Researcher: The target is a bacterial acetyltransferase: MNANVITADIRYTDWLISHDPHVPAHWVKRCLSAGEYIITLTDAEPAGFLRYSWFWGVIPYMDMIWVIPQYRRRGIGGLLFQRWETAMREQQATQLMTSSVADEKEPQQFHRSNGFREAGAISFGKFQPQSEVFLIKDL

The starting nanobody is: EVQLVESGGGQVETGGSLRLSCQASGSFSEFTNLAWFRQRPGKEREFVATIDLFGPTETYGSSVKGRFTISRDNAKSTVYLQMNSLKPEDTAVYYCYAGRFRRPSWGQGTQVTVSS

Predicted starting complex, target first:
Amino acid sequence: MNANVITADIRYTDWLISHDPHVPAHWVKRCLSAGEYIITLTDAEPAGFLRYSWFWGVIPYMDMIWVIPQYRRRGIGGLLFQRWETAMREQQATQLMTSSVADEKEPQQFHRSNGFREAGAISFGKFQPQSEVFLIKDL
Amino acid sequence: EVQLVESGGGQVETGGSLRLSCQASGSFSEFTNLAWFRQRPGKEREFVATIDLFGPTETYGSSVKGRFTISRDNAKSTVYLQMNSLKPEDTAVYYCYAGRFRRPSWGQGTQVTVSS
């Protein structure tokens, strides 16, 4: 099954607010207006997304990658990442960044399998008791 | 760990109203947003209404805009959903949600059933 990957537009606002609750709705709308959501469509239905931003304006930062549970383990996460990396290389990026919570092993394994290496950790104190592990990939 | 407990669900006829409440075990100051989600029979979970920490911005799902109102009482650590002009398609389990970076909190859900 080949998933179609596109930059999301306002048609997907409600779907993204529903499936990306980790950020406030105004941030979902901001990312949409900036073209900073990539989504997969399976049979014209959204199946997953990648939300990103530009750390310091120059380092693409994968904020969140997520796939509907019924489509997991079918390569959709990898496809989202590969298409994002390709787009960022076309925009002349020379490094990628991402992060995950220190005690969440599956996201860290996904990032390592895509060529990221650990680059440090940050404690956010009361907002997140577990450290956030930051990872980088040189392009 | 913050616990969220919903109440106020039940059965109501088409055109009726219900008010849902969600009590948090801690202060809302730890959260980035508060919301109600629902899961209709045979459908995936979807947002109903959300209120952002940074400003008084409320966002409503297109199917409930104009009929539902989200509100909060910070002193009581409670978020509300006023549901008016209810329709059979509003039948769902409604979940309270509190966003906090990577570790959000979800309630257990409360059933709303709208009969014809």

Modeller: All structures and binding outcomes here are computed predictions, not measurements.

Researcher: Numbering sequentially along each chain, what does the binder replacement Y97R do in CDR3?

Modeller: Predicted affinity falls, so the parent sequence stays. Y97 rests against target P21 and hydrogen bonds to its backbone. With arginine, no reliable binding arrangement emerges, perhaps because a flexible, charged chain is a poor substitute for a ring lying against proline.

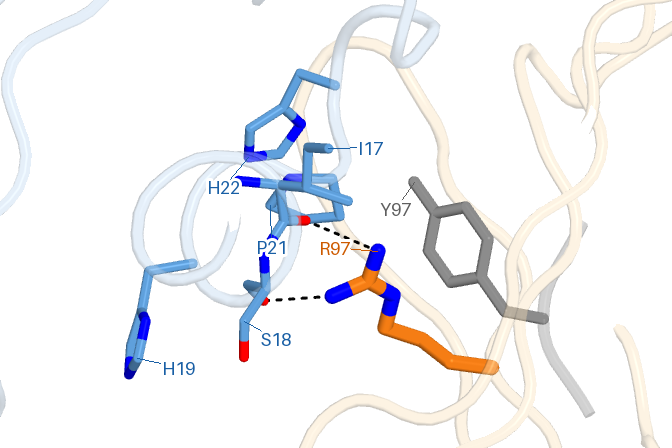
Y97R near target H19, P21 and H22, with the old side chain gray, the new one orange and target residues blue. Throughout, dashed lines are the polar contacts of just the one model drawn; a bond that most other predictions lack is treated as absent in the text.

Researcher: What about N33T/R103G, in CDR1 and CDR3?

Modeller: The pair is computed to be strongly unfavorable and is dropped. In the parent sequence, N33 touches target P24 and R103 forms a salt bridge with target D103. Glycine cannot make that bridge, but the variant's placement is uncertain, and neither replacement can be blamed alone.

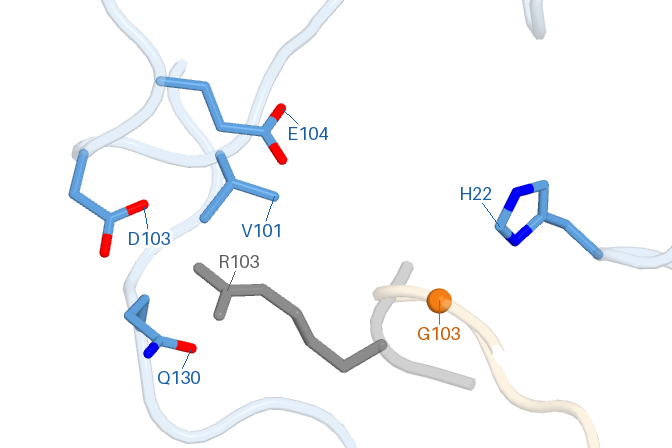
R103G with target V101, D103 and E104.

Researcher: And E30W/D52Y, in CDR1 and CDR2?

Modeller: Predicted affinity falls sharply, and neither is kept. E30 only grazes target F127, whereas D52 sits against target P24 and H26 and hydrogen bonds to the backbone of A25 and H26. Tyrosine may be too bulky there, though tryptophan could contribute too. The variant has no dependable pose to inspect.

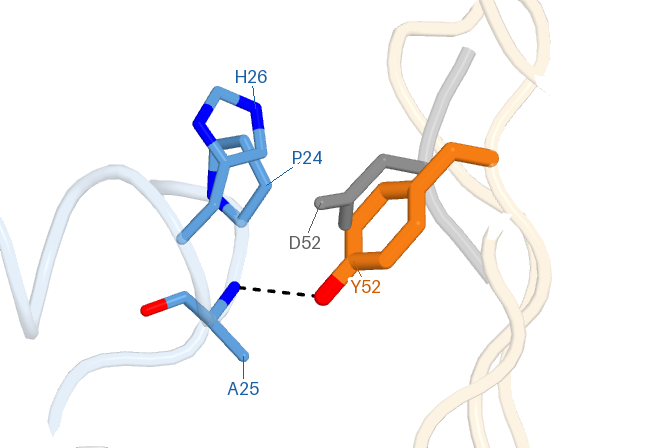
D52Y beside target P24, A25 and H26.

Researcher: How does F101L fare in CDR3?

Modeller: Predicted affinity is essentially unchanged, so F101 stays. Leucine contacts target F127 as phenylalanine does, suggesting that this hydrophobic contact needs no aromatic ring. Binder R103 also gains a salt bridge to target E104, without net benefit.

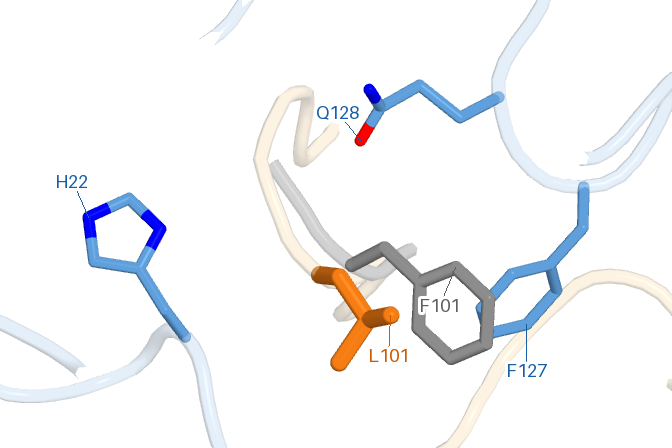
F101L with target H22, F127 and Q128.

Researcher: What happens with D52Y/Y97E?

Modeller: It is computed to be very unfavorable and is set aside. Both original residues hydrogen bond to the target backbone, D52 at A25 and H26 and Y97 at P21. Changing them together plausibly disturbs two anchors, but no trustworthy complex is available to show how.

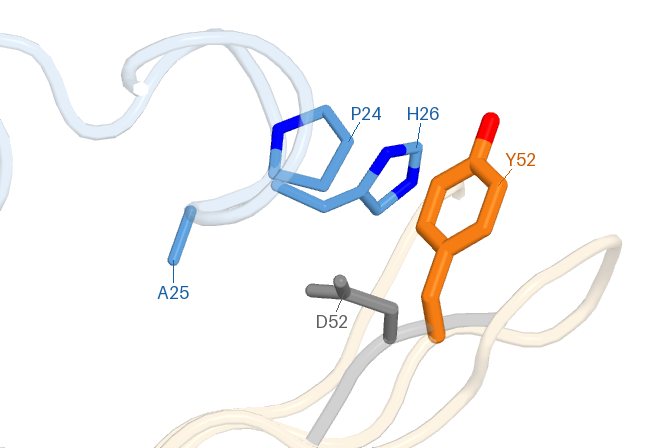
D52Y alongside target P24, A25 and H26.

Researcher: This round tries P104E in CDR3. What is the result?

Modeller: Predicted affinity rises, and this becomes the parent sequence. Like proline, glutamate lies against target H22. Binder R102 gains a salt bridge to target D63 while losing its contacts with target S99 and V101. A carboxylate may suit histidine better, or removing proline may let the loop adjust.

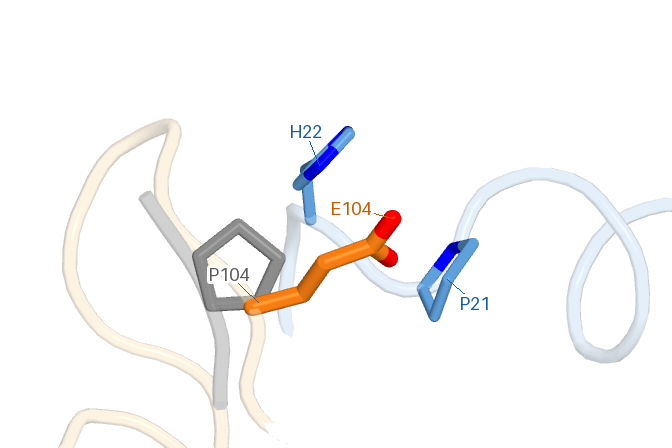
P104E beside target P21 and H22.

Researcher: What about F54L/G55L in CDR2?

Modeller: The pair is computed to be favorable, and both are carried forward. Position 54 makes no lasting target contact with either residue, but L55 reaches target H26, which glycine does not. Binder D52 gains a hydrogen bond to H26 and loses one to the target's A25 backbone, and R102 loses its bridge to target D63. The changes around H26 may help, though neither replacement is tested alone.

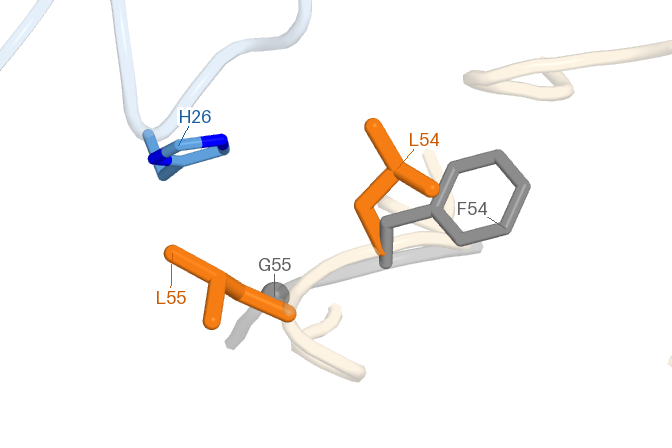
F54L/G55L with target H26.

Researcher: And F28I/E30D in CDR1?

Modeller: Predicted affinity holds about level, so the parent sequence stands. Neither position engages the target steadily, before or after. Binder D52 recovers hydrogen bonds to the backbone of target A25 and H26, with no evident advantage.

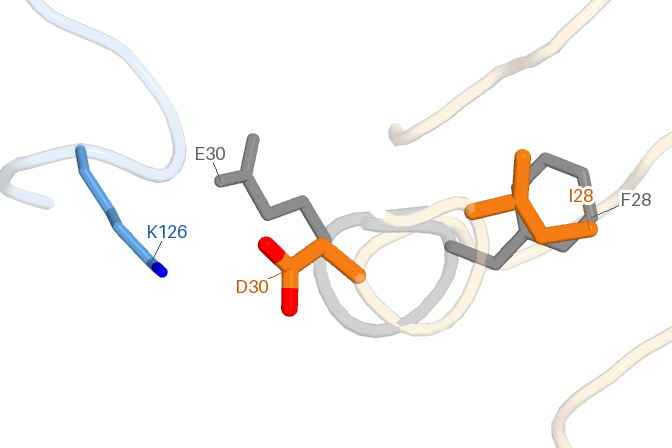
F28I/E30D with target K126.

Researcher: What does R102K do in CDR3?

Modeller: It is computed to be neutral, and arginine stays. Lysine preserves the salt bridge to target E132, suggesting that positive charge matters more here than the shape of the group carrying it.

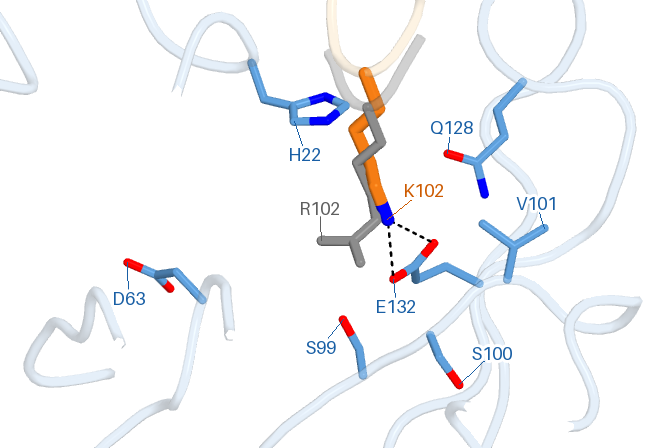
R102K among target H22, D63, Q128 and E132.

Researcher: How about L55T in CDR2?

Modeller: Predicted affinity hardly moves, and leucine is retained. Threonine trades leucine's packing against target H26 for a hydrogen bond to it. Histidine offers both a flat ring and polar nitrogens, which may explain why either partner serves.

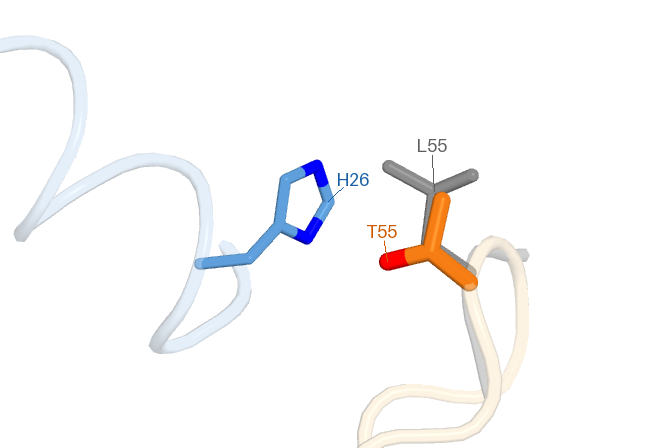
L55T beside target H26.

Researcher: What comes of D52V?

Modeller: Predicted affinity falls steeply, so aspartate stays. In the parent sequence, D52 nestles against target P24 and H26 and hydrogen bonds to H26. Valine's side chain is similar in size but cannot hydrogen bond, and the variant finds no convincing pose, so compactness alone seems insufficient.

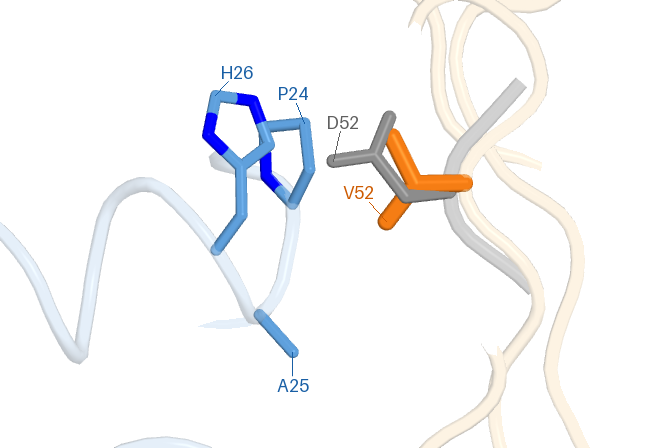
D52V laid onto the earlier design's pose, with target P24, A25 and H26.

Researcher: And F101W in CDR3?

Modeller: There is little change in predicted affinity, and F101 remains. Tryptophan keeps the contact with target F127 and extends to target F124. As leucine also performs similarly, the position appears to accept hydrophobic side chains of several sizes without rewarding extra bulk.

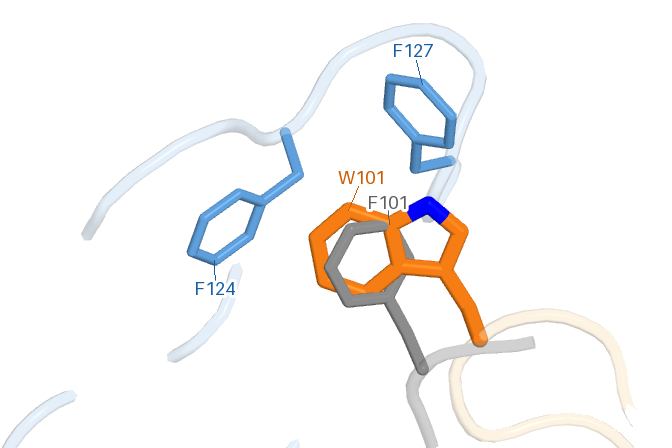
F101W with target F124 and F127.

Researcher: What does the round with D52H show?

Modeller: Histidine is computed to be highly unfavorable and is rejected. Although it can hydrogen bond, no credible arrangement takes the place of aspartate's fit against target P24 and H26. Together with valine and the tyrosine pairs, this suggests a need for a small, negatively charged hydrogen bond acceptor.

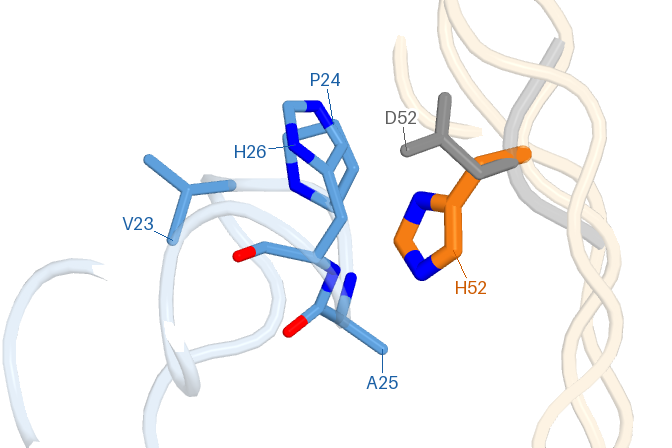
D52H overlaid on the earlier design's pose, with target V23, P24, A25 and H26.

Researcher: How does T32S/R100P fare, in CDR1 and CDR3?

Modeller: Predicted affinity falls a long way, and both are discarded. T32 brushes target P24, while R100 lies against target F127 and hydrogen bonds to the backbone of target K126. Neither new residue holds a contact, and gains by binder F101 and R102 do not compensate. Proline may also distort CDR3, but its effect is not separated from serine's.

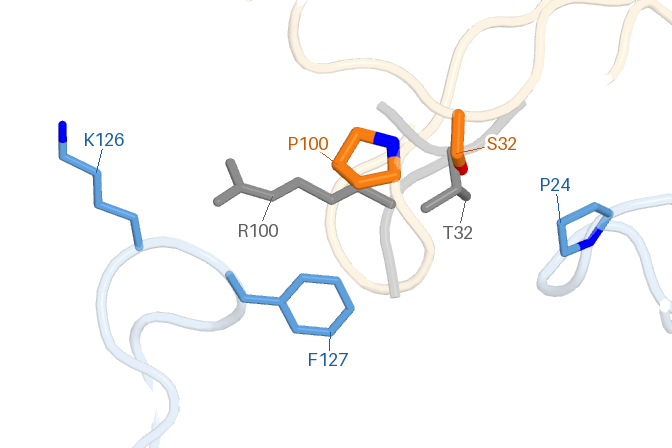
T32S/R100P with target P24, K126 and F127.

Researcher: What about D52V/R100L?

Modeller: This is computed to be strongly unfavorable, leaving the parent sequence in place. Neither new side chain can supply the original hydrogen bonds to target H26 and K126, and the complex cannot be placed reliably. D52V alone already causes a large predicted loss, so this says little about R100L.

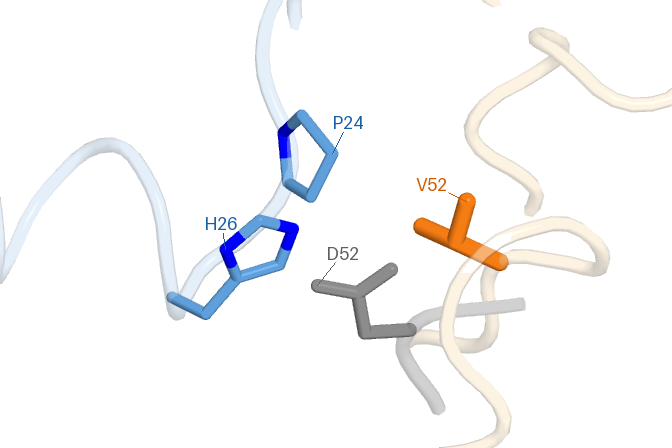
D52V with target P24 and H26.

Researcher: And E30D/N33V in CDR1?

Modeller: Predicted affinity rises, and both enter the parent sequence. N33 only skims target P21 and P24, whereas valine settles against P24, a nonpolar match for the proline ring. Binder R102 also gains contacts with target H22, V101 and Q128. Position 30 has no stable contact either way, and E30D appears in an earlier neutral pair, so N33V is the likelier contributor, though it is not isolated.

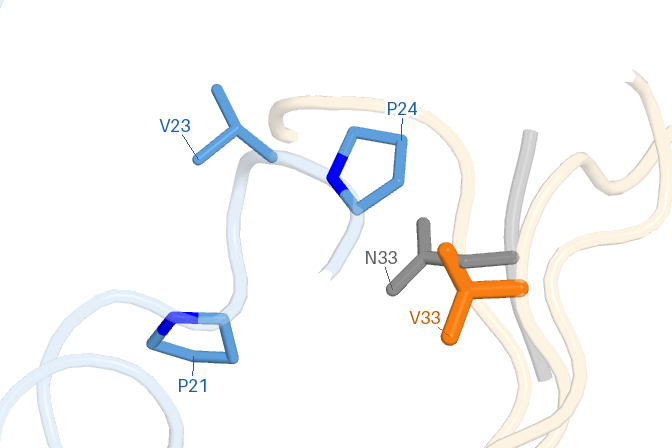
N33V beside target P21, V23 and P24.

Researcher: Which design is best overall?

Modeller: The one carrying E30D/N33V/F54L/G55L/P104E, whose predicted affinity is far above the start and whose interface is modelled with confidence: EVQLVESGGGQVETGGSLRLSCQASGSFSDFTVLAWFRQRPGKEREFVATIDLLLPTETYGSSVKGRFTISRDNAKSTVYLQMNSLKPEDTAVYYCYAGRFRRESWGQGTQVTVSS

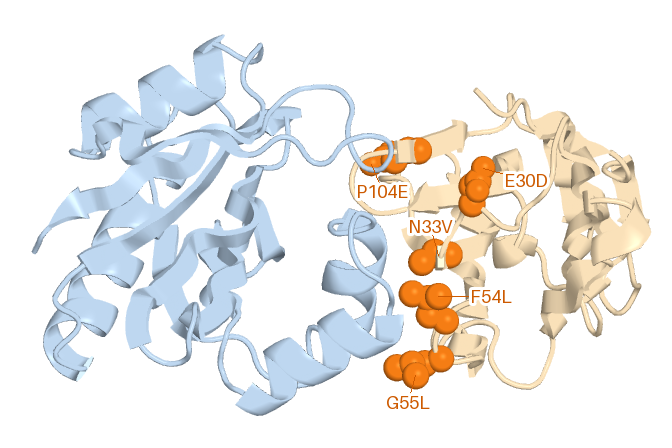
The whole final complex, with the target pale blue, the binder pale orange and side chains that differ from the start as orange spheres.

Researcher: What does this target want from a binder?

Modeller: The predictions favor close cover of the target stretch from P21 to H26. On the binder, that means tyrosine at 97 against target P21, a small nonpolar residue such as valine at 33 against P24, and glutamate at 104, which hydrogen bonds to H22 in the final model. The clearest preference is for aspartate at 52, bonded to target H26, with either leucine or threonine at 55 meeting the same histidine.

At a second patch, they favor a positive charge at binder 102 for target E132, and a hydrophobic residue at 101 alongside R100 for target F127. Binder F37, E44, F47 and S62 in the framework meet the target helix from D14 to H19, and T59 touches target A25, but alternatives there are untested.

The predictions argue against valine or bulky rings at binder 52 and arginine at 97. Proline at 100 and glycine at 103 also warrant caution, though each appears only in a pair. Extra contacts alone, as with tryptophan at 101, need not raise predicted affinity.